# Fitting an antibody to a mixed-charge surface on a putative methyltransferase

How do you bind a surface where acids and bases sit side by side, with small greasy patches between them? A charge that suits one target residue may be repelled by the next, and a side chain that fills a gap in one place may clash in another. That is the problem here. The target is a putative methyltransferase from a viral metagenome, possibly one domain of it, and the binder is an antibody Fv. The structures and the binding outcomes are all computed from predicted interfaces; nothing has been measured.

Target: MKVDIKKIEDFVLLAMQEQSTGDAWLDARFMDDMGIIGHTNPYYRMFWLIAKEFKPKFSVELGTYRAVAAGHLAVGSPEGVVYTIDIHNDAADKVHQRAAIAMDEHYPNLSYLNGWTWDDHIVKRVADRAAVTPIDLLFIDAWHWYEHAIREWHLYSSMLADEALVICDDISDNPTSTVEMARFWSEVSSGYENFRTTGLHSWIPMGFFRFVR

Starting Fv, VH then VL: VH: DVQLQESGPSLVKPSQTLSLTCSVTGDSVSSGGWSWIRKFPGNRLEYMGYVTYSEDNNYNPSLKSRISITRDTSKNQYYLDLNSVTTEDTATYYCANGLFQYWGQGTLVTVSA VL: DIVLTQSPATLSVTPGNSVSLSCRASQSIADALHWYQQKSHESPRLLIKFADNLRSGIPSRFSGSGSGTDFTLSINSVETEDFGMYFCQQSLDRPYTFGGGTKLEIK

Residues are numbered sequentially along each chain, not by an antibody scheme. H: and L: mark the binder's chains; residues without a prefix belong to the target. The acids at the site include D23, E79, D104 and E105, the bases K52, K55, R125 and R129. V81, V132, P78 and P108 offer less polar surface. Each mutant below is compared with the parent sequence, meaning the best design so far.

## 1. H:Q101→Y

H:Q101 sits in CDR-H3, where its side chain hydrogen-bonds to the backbone of E105. The substitution puts a large aromatic ring in place of a compact amide. The mutant is a much poorer predicted binder, so the parent sequence stays. The model cannot settle on a position for Y101, so no new contacts can be read. Probably the bulkier ring is hard to fit where the amide sat.

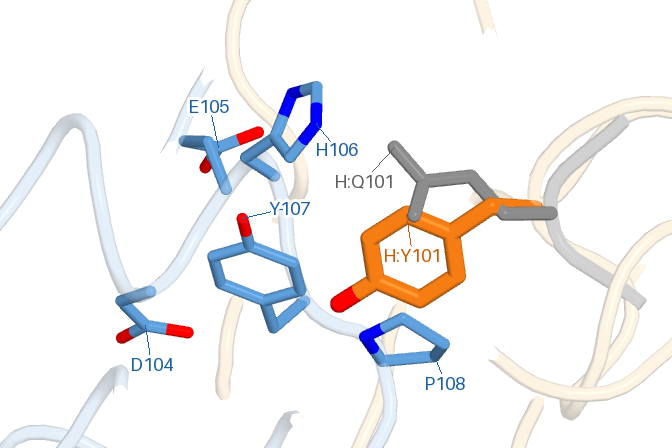
Close-up of H:Q101→Y, with the old side chain in gray, the new one in orange and target residues D104, E105, H106, Y107 and P108 in blue. The close-ups each come from a single predicted structure, whose polar contacts are dashed; only those that persist from model to model count as bonds in the text.

## 2. H:S31→R

In CDR-H1, H:S31 makes only slight contact with G22 and D23. Arginine is far longer and brings a positive charge close to an acid. By the model, this mutant is far less likely to bind, and the parent sequence is kept. The placement of R31 is uncertain. Charge alone would seem to favor arginine beside D23, so the contacts don't explain the result; size may be part of it.

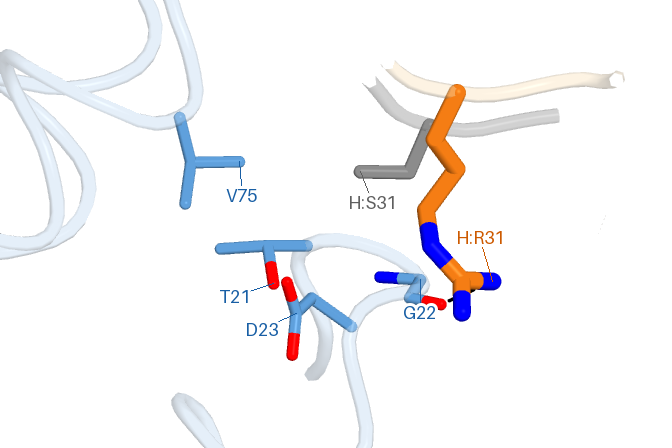
Close-up of H:S31→R with target residues T21, G22, D23 and V75.

## 3. L:F50→L

L:F50, in CDR-L2, lays its ring against V81 and S111, while its backbone hydrogen-bonds to R125. Leucine is also greasy, but smaller and not aromatic. Computed binding goes down sharply, and the parent sequence remains. L50 keeps the backbone bond but loses the side-chain packing. Nearby, L:R55 also loses its salt bridge with D104 and its hydrogen bonds to the backbone of D104 and E105. The likely reason is that leucine fills less of the space the ring occupied.

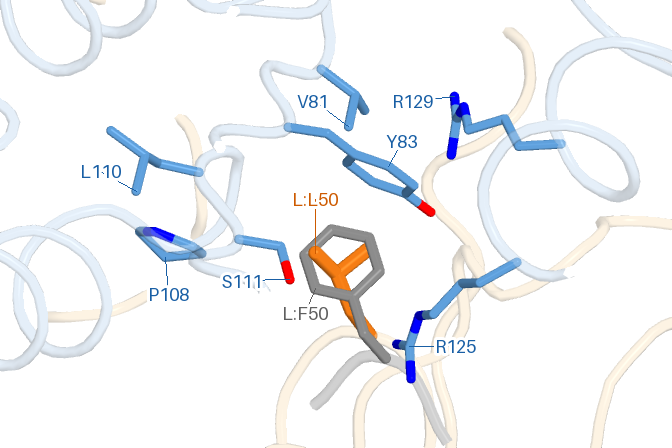
Close-up of L:F50→L with target residues V81, Y83, P108, L110, S111, R125 and R129.

## 4. L:L92→K

L:L92 is a CDR-L3 residue that rests on V132, one greasy side chain against another. Lysine replaces it with a charged, flexible chain. The mutant is far inferior by the score, and the parent sequence carries on. K92 has no reliable modelled position. A plausible reading is that V132 offers a positive charge nothing in return for the lost greasy contact.

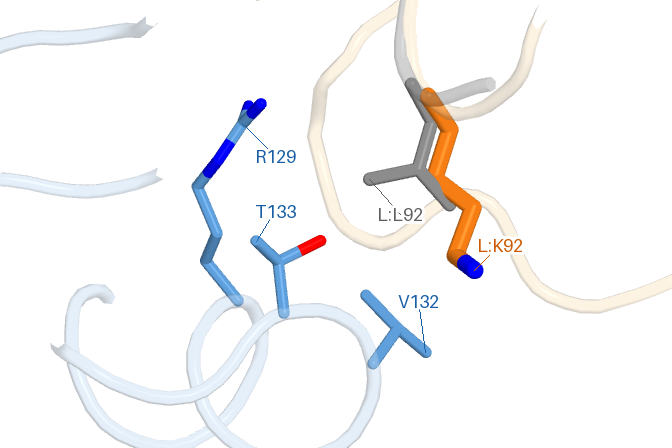
Close-up of L:L92→K, with the variant laid onto the earlier design's pose, and target residues R129, V132 and T133.

## 5. L:Y96→K

Also in CDR-L3, L:Y96 only grazes E79. Lysine would bring a positive charge toward that acid, at the cost of an aromatic ring. The prediction is a much weaker binder, and the parent sequence is unchanged. The model gives no dependable placement for K96. Opposite charges should attract here, so the contacts leave this result unexplained.

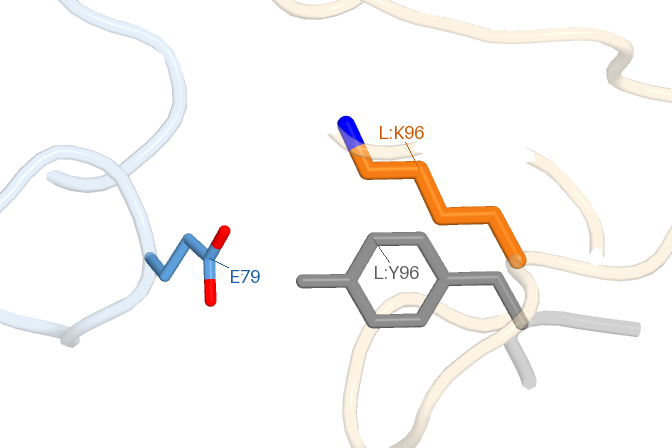
Close-up of L:Y96→K with target residue E79.

## 6. H:S54→D + H:G98→S

Two substitutions arrive together. H:S54, in CDR-H2, lies near K55 with little real contact, and H:G98, in CDR-H3, just reaches P108. This mutant is a better predicted binder and becomes the new parent sequence. D54 now forms a salt bridge with K55, while S98 touches P108 as lightly as glycine did. L:R55 loses its hydrogen bond to the backbone of D104. The new charge pair is the likelier source of the gain, but the two changes are not tested apart.

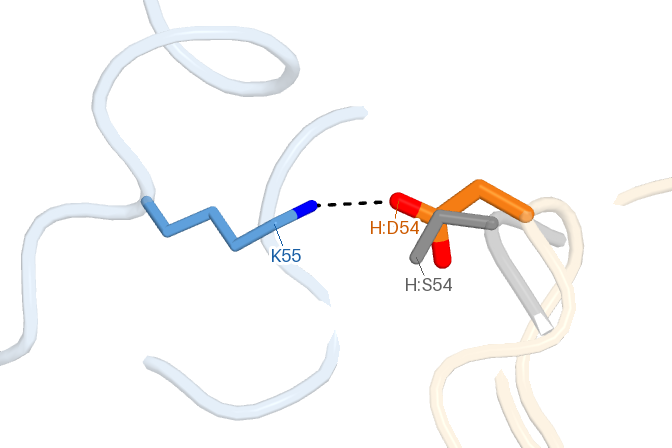
Close-up of H:S54→D with target residue K55.

## 7. L:A30→Y

L:A30 is a small CDR-L1 residue packed against R129. Tyrosine adds a large ring at that spot. The model rates the mutant far less likely to bind, and the parent sequence from the previous round stands. Y30 cannot be placed with confidence. Its size is the probable difficulty, since alanine already makes a close contact here.

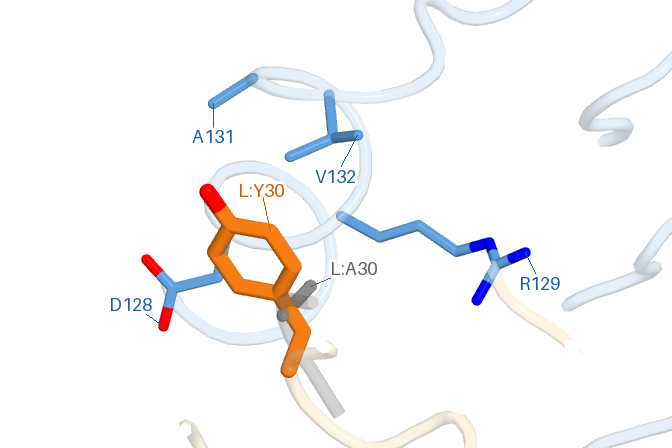
Close-up of L:A30→Y with target residues D128, R129, A131 and V132.

## 8. L:N53→K

From CDR-L2, L:N53 hydrogen-bonds to D104. Lysine is longer and carries a full positive charge. Computed binding goes up, and the mutant is carried forward as the parent sequence. K53 forms a salt bridge with D104, packs on S111 and hydrogen-bonds to the backbone of Y112. Around it, H:Q101 gains packing on P108 and L:F50 on N109, while L:D31 no longer packs on R125. The reason is probably simple: a positive charge answers an acid better than a neutral amide does.

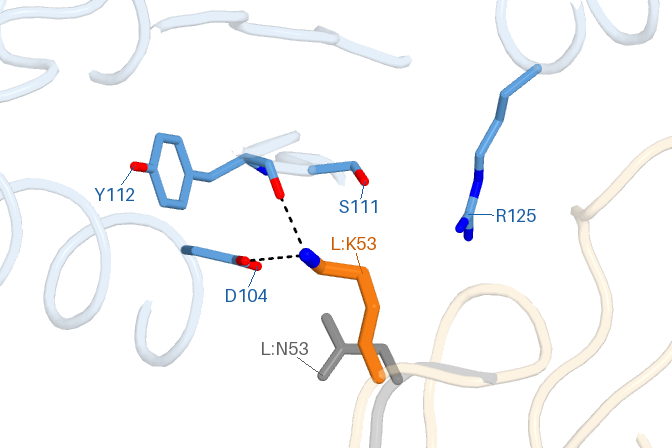
Close-up of L:N53→K with target residues D104, S111, Y112 and R125.

## 9. H:G33→L

H:G33, in CDR-H1, has no side chain and only brushes P78. Leucine offers a greasy one. The mutant is superior by the score and replaces the parent sequence. L33 packs on P78 and E79, though H:L99 gives up its packing on N109. Leucine probably helps by covering the nonpolar surface of P78, which glycine leaves open.

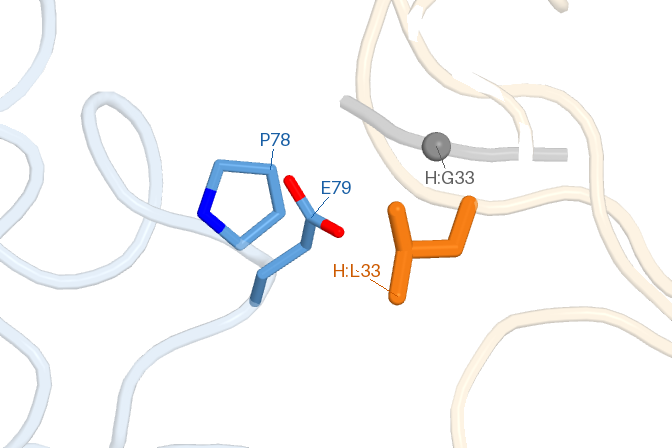
Close-up of H:G33→L with target residues P78 and E79.

## 10. L:D31→S

L:D31, in CDR-L1, hydrogen-bonds to Y83 and forms salt bridges with both R125 and R129. Serine stays polar but is neutral and shorter. The result is a much poorer predicted binder, and the parent sequence is retained. S31 hydrogen-bonds to R125 and packs on it, but the bond to Y83 and both salt bridges are gone. Losing a negative charge between two arginines is the likely cost.

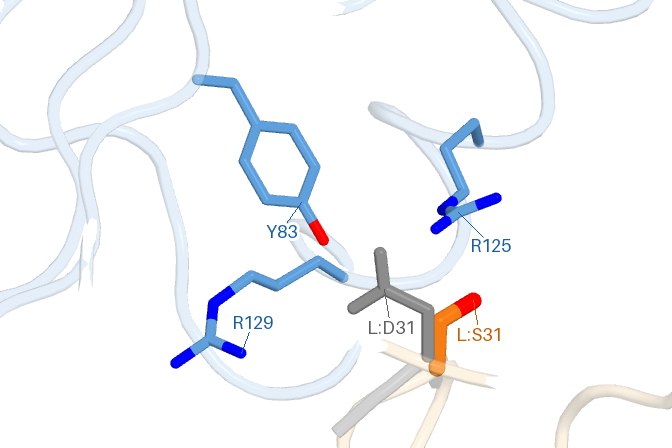
Close-up of L:D31→S with target residues Y83, R125 and R129.

## 11. H:S31→A + H:Y53→K

H:S31 lightly touches D23 and V75. H:Y53, in CDR-H2, packs on P78 and hydrogen-bonds to the backbone of G76. With both substituted, the mutant is less likely to bind, by the model, and the parent sequence holds. A31 makes only faint contact with G22, while K53 loses both of tyrosine's contacts and sits near K52. Two like charges close together are the more obvious fault, though the pair cannot be separated.

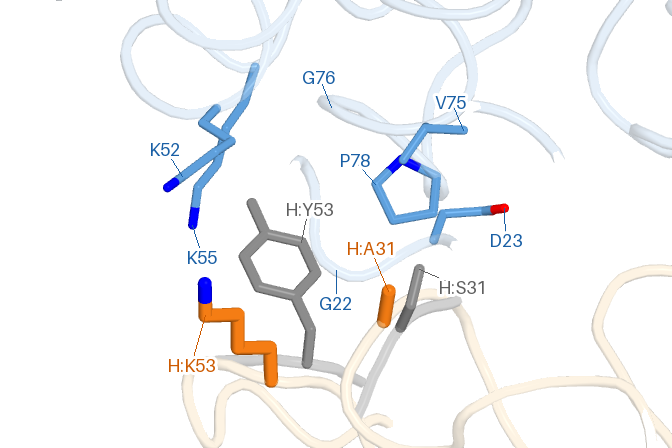
Close-up of H:Y53→K and H:S31→A with target residues G22, D23, K52, K55, V75, G76 and P78.

## 12. L:S28→D + L:F50→Y

L:S28, in CDR-L1, scarcely meets V132. L:F50 now packs on V81, N109 and S111, with its backbone still bonded to R125. The double mutant is inferior by the score, so the parent sequence goes on unchanged. D28 packs on V132. Y50 keeps V81 and the backbone bond and gains a hydrogen bond to the backbone of P108, but drops its packing on N109 and S111. That lost packing, or an acid set against a greasy valine, may be to blame; the contacts can't say which.

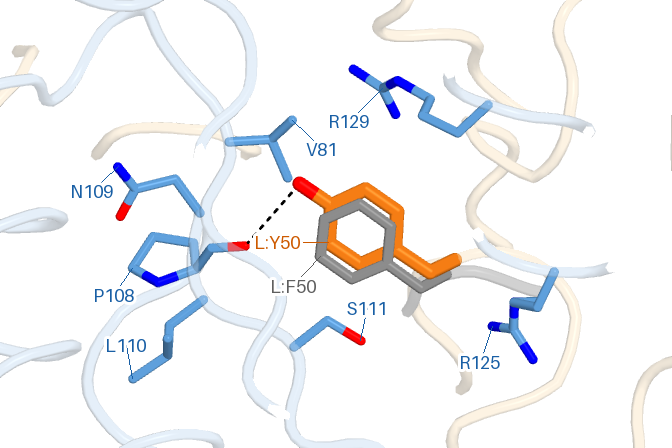
Close-up of L:F50→Y with target residues V81, P108, N109, L110, S111, R125 and R129.

## 13. H:Q101→P + L:K49→L

H:Q101 hydrogen-bonds to the backbone of E105 and H106 and packs on P108. L:K49, a framework residue, forms a salt bridge with D104, packs on it, and hydrogen-bonds to the backbone of D104, Y107 and L110. Computed binding falls steeply, and the parent sequence stays in place. P101 and L49 both pack on P108, but all those polar contacts vanish, and some packing by L:F50 and L:K53 goes too. Neither new side chain can replace the lost hydrogen bonds or the charge, which probably accounts for the drop, in shares unknown.

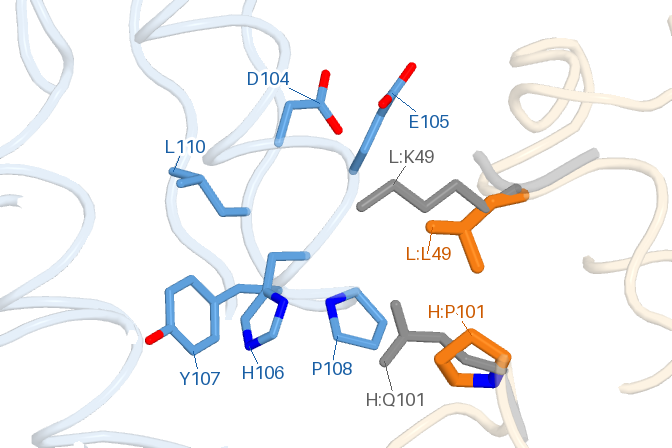
Close-up of L:K49→L and H:Q101→P with target residues D104, E105, H106, Y107, P108 and L110.

## 14. H:Y50→V

H:Y50, in CDR-H2, packs on E79 and hydrogen-bonds to it. Valine is smaller and has no polar group on its side chain. The mutant is a poorer predicted binder, and the parent sequence is kept. V50 has no lasting contact with the target. It is likely too short, and it cannot hydrogen-bond through its side chain.

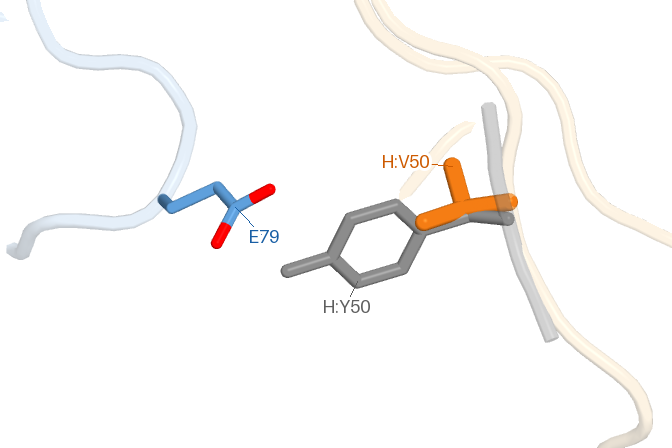
Close-up of H:Y50→V with target residue E79.

## 15. L:K53→D + L:R94→L

L:K53 holds the contacts with D104, S111 and Y112 described above. L:R94, in CDR-L3, forms a salt bridge with E79 and hydrogen-bonds to its backbone. Together the substitutions make a mutant that is far less likely to bind, by the model, and the parent sequence is not replaced. D53 faces D104 with the same charge, and L94 finds no stable contact. L:R55 regains a salt bridge with D104, but L:S56 loses its backbone bond to E105. Both changes remove a positive charge that pairs with an acid, the likely reason, though their shares are unknown.

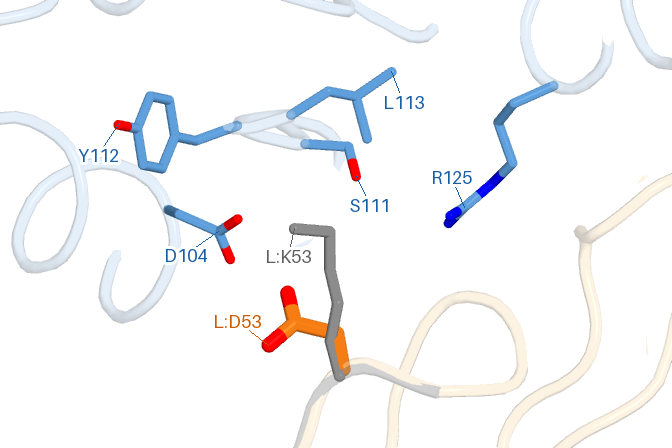
Close-up of L:K53→D with target residues D104, S111, Y112, L113 and R125.

## The final design

The best design is the parent sequence from mutant 9, carrying H:G33→L, H:S54→D, H:G98→S and L:N53→K. It is a far better predicted binder than the starting Fv, and its modelled interface is confident.

Final Fv, VH then VL: VH: DVQLQESGPSLVKPSQTLSLTCSVTGDSVSSGLWSWIRKFPGNRLEYMGYVTYDEDNNYNPSLKSRISITRDTSKNQYYLDLNSVTTEDTATYYCANSLFQYWGQGTLVTVSA VL: DIVLTQSPATLSVTPGNSVSLSCRASQSIADALHWYQQKSHESPRLLIKFADKLRSGIPSRFSGSGSGTDFTLSINSVETEDFGMYFCQQSLDRPYTFGGGTKLEIK

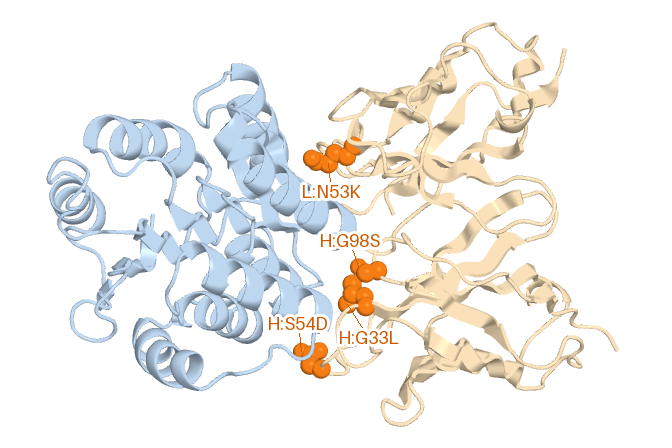
The whole final complex, with the target in pale blue, the binder in pale orange, and the side chains that differ from the start as orange spheres.

## What this target wants from a binder

The predictions favor matching each charge locally. Near D104, they favor lysine at L:53, where asparagine does less well; aspartate there fares badly, though only in a pair. L:K49 serves the same acid and is best kept, on similarly paired evidence. Near R125 and R129, L:31 needs a negative charge, and serine is no substitute. An acid at H:54 suits K55, with the caveat that it arrives alongside H:G98→S.

Around P78 and E79, the predictions favor leucine at H:33 and tyrosine at H:50. H:Y53 and L:R94 also look worth keeping, though each is tested only in company. L:50 wants phenylalanine: leucine fails alone, and tyrosine does worse alongside another change. L:92 wants a greasy side chain against V132, and L:30 a small one beside R129. H:Q101 is best left as glutamine, since tyrosine fails alone and proline fails in a pair.

What to avoid is a like charge facing its twin, a large side chain where a small one already fits, and a greasy one where a charge pair is lost. Charge is not a complete guide, though: arginine at H:31 and lysine at L:96 both lie near acids, and both are predicted to bind much worse.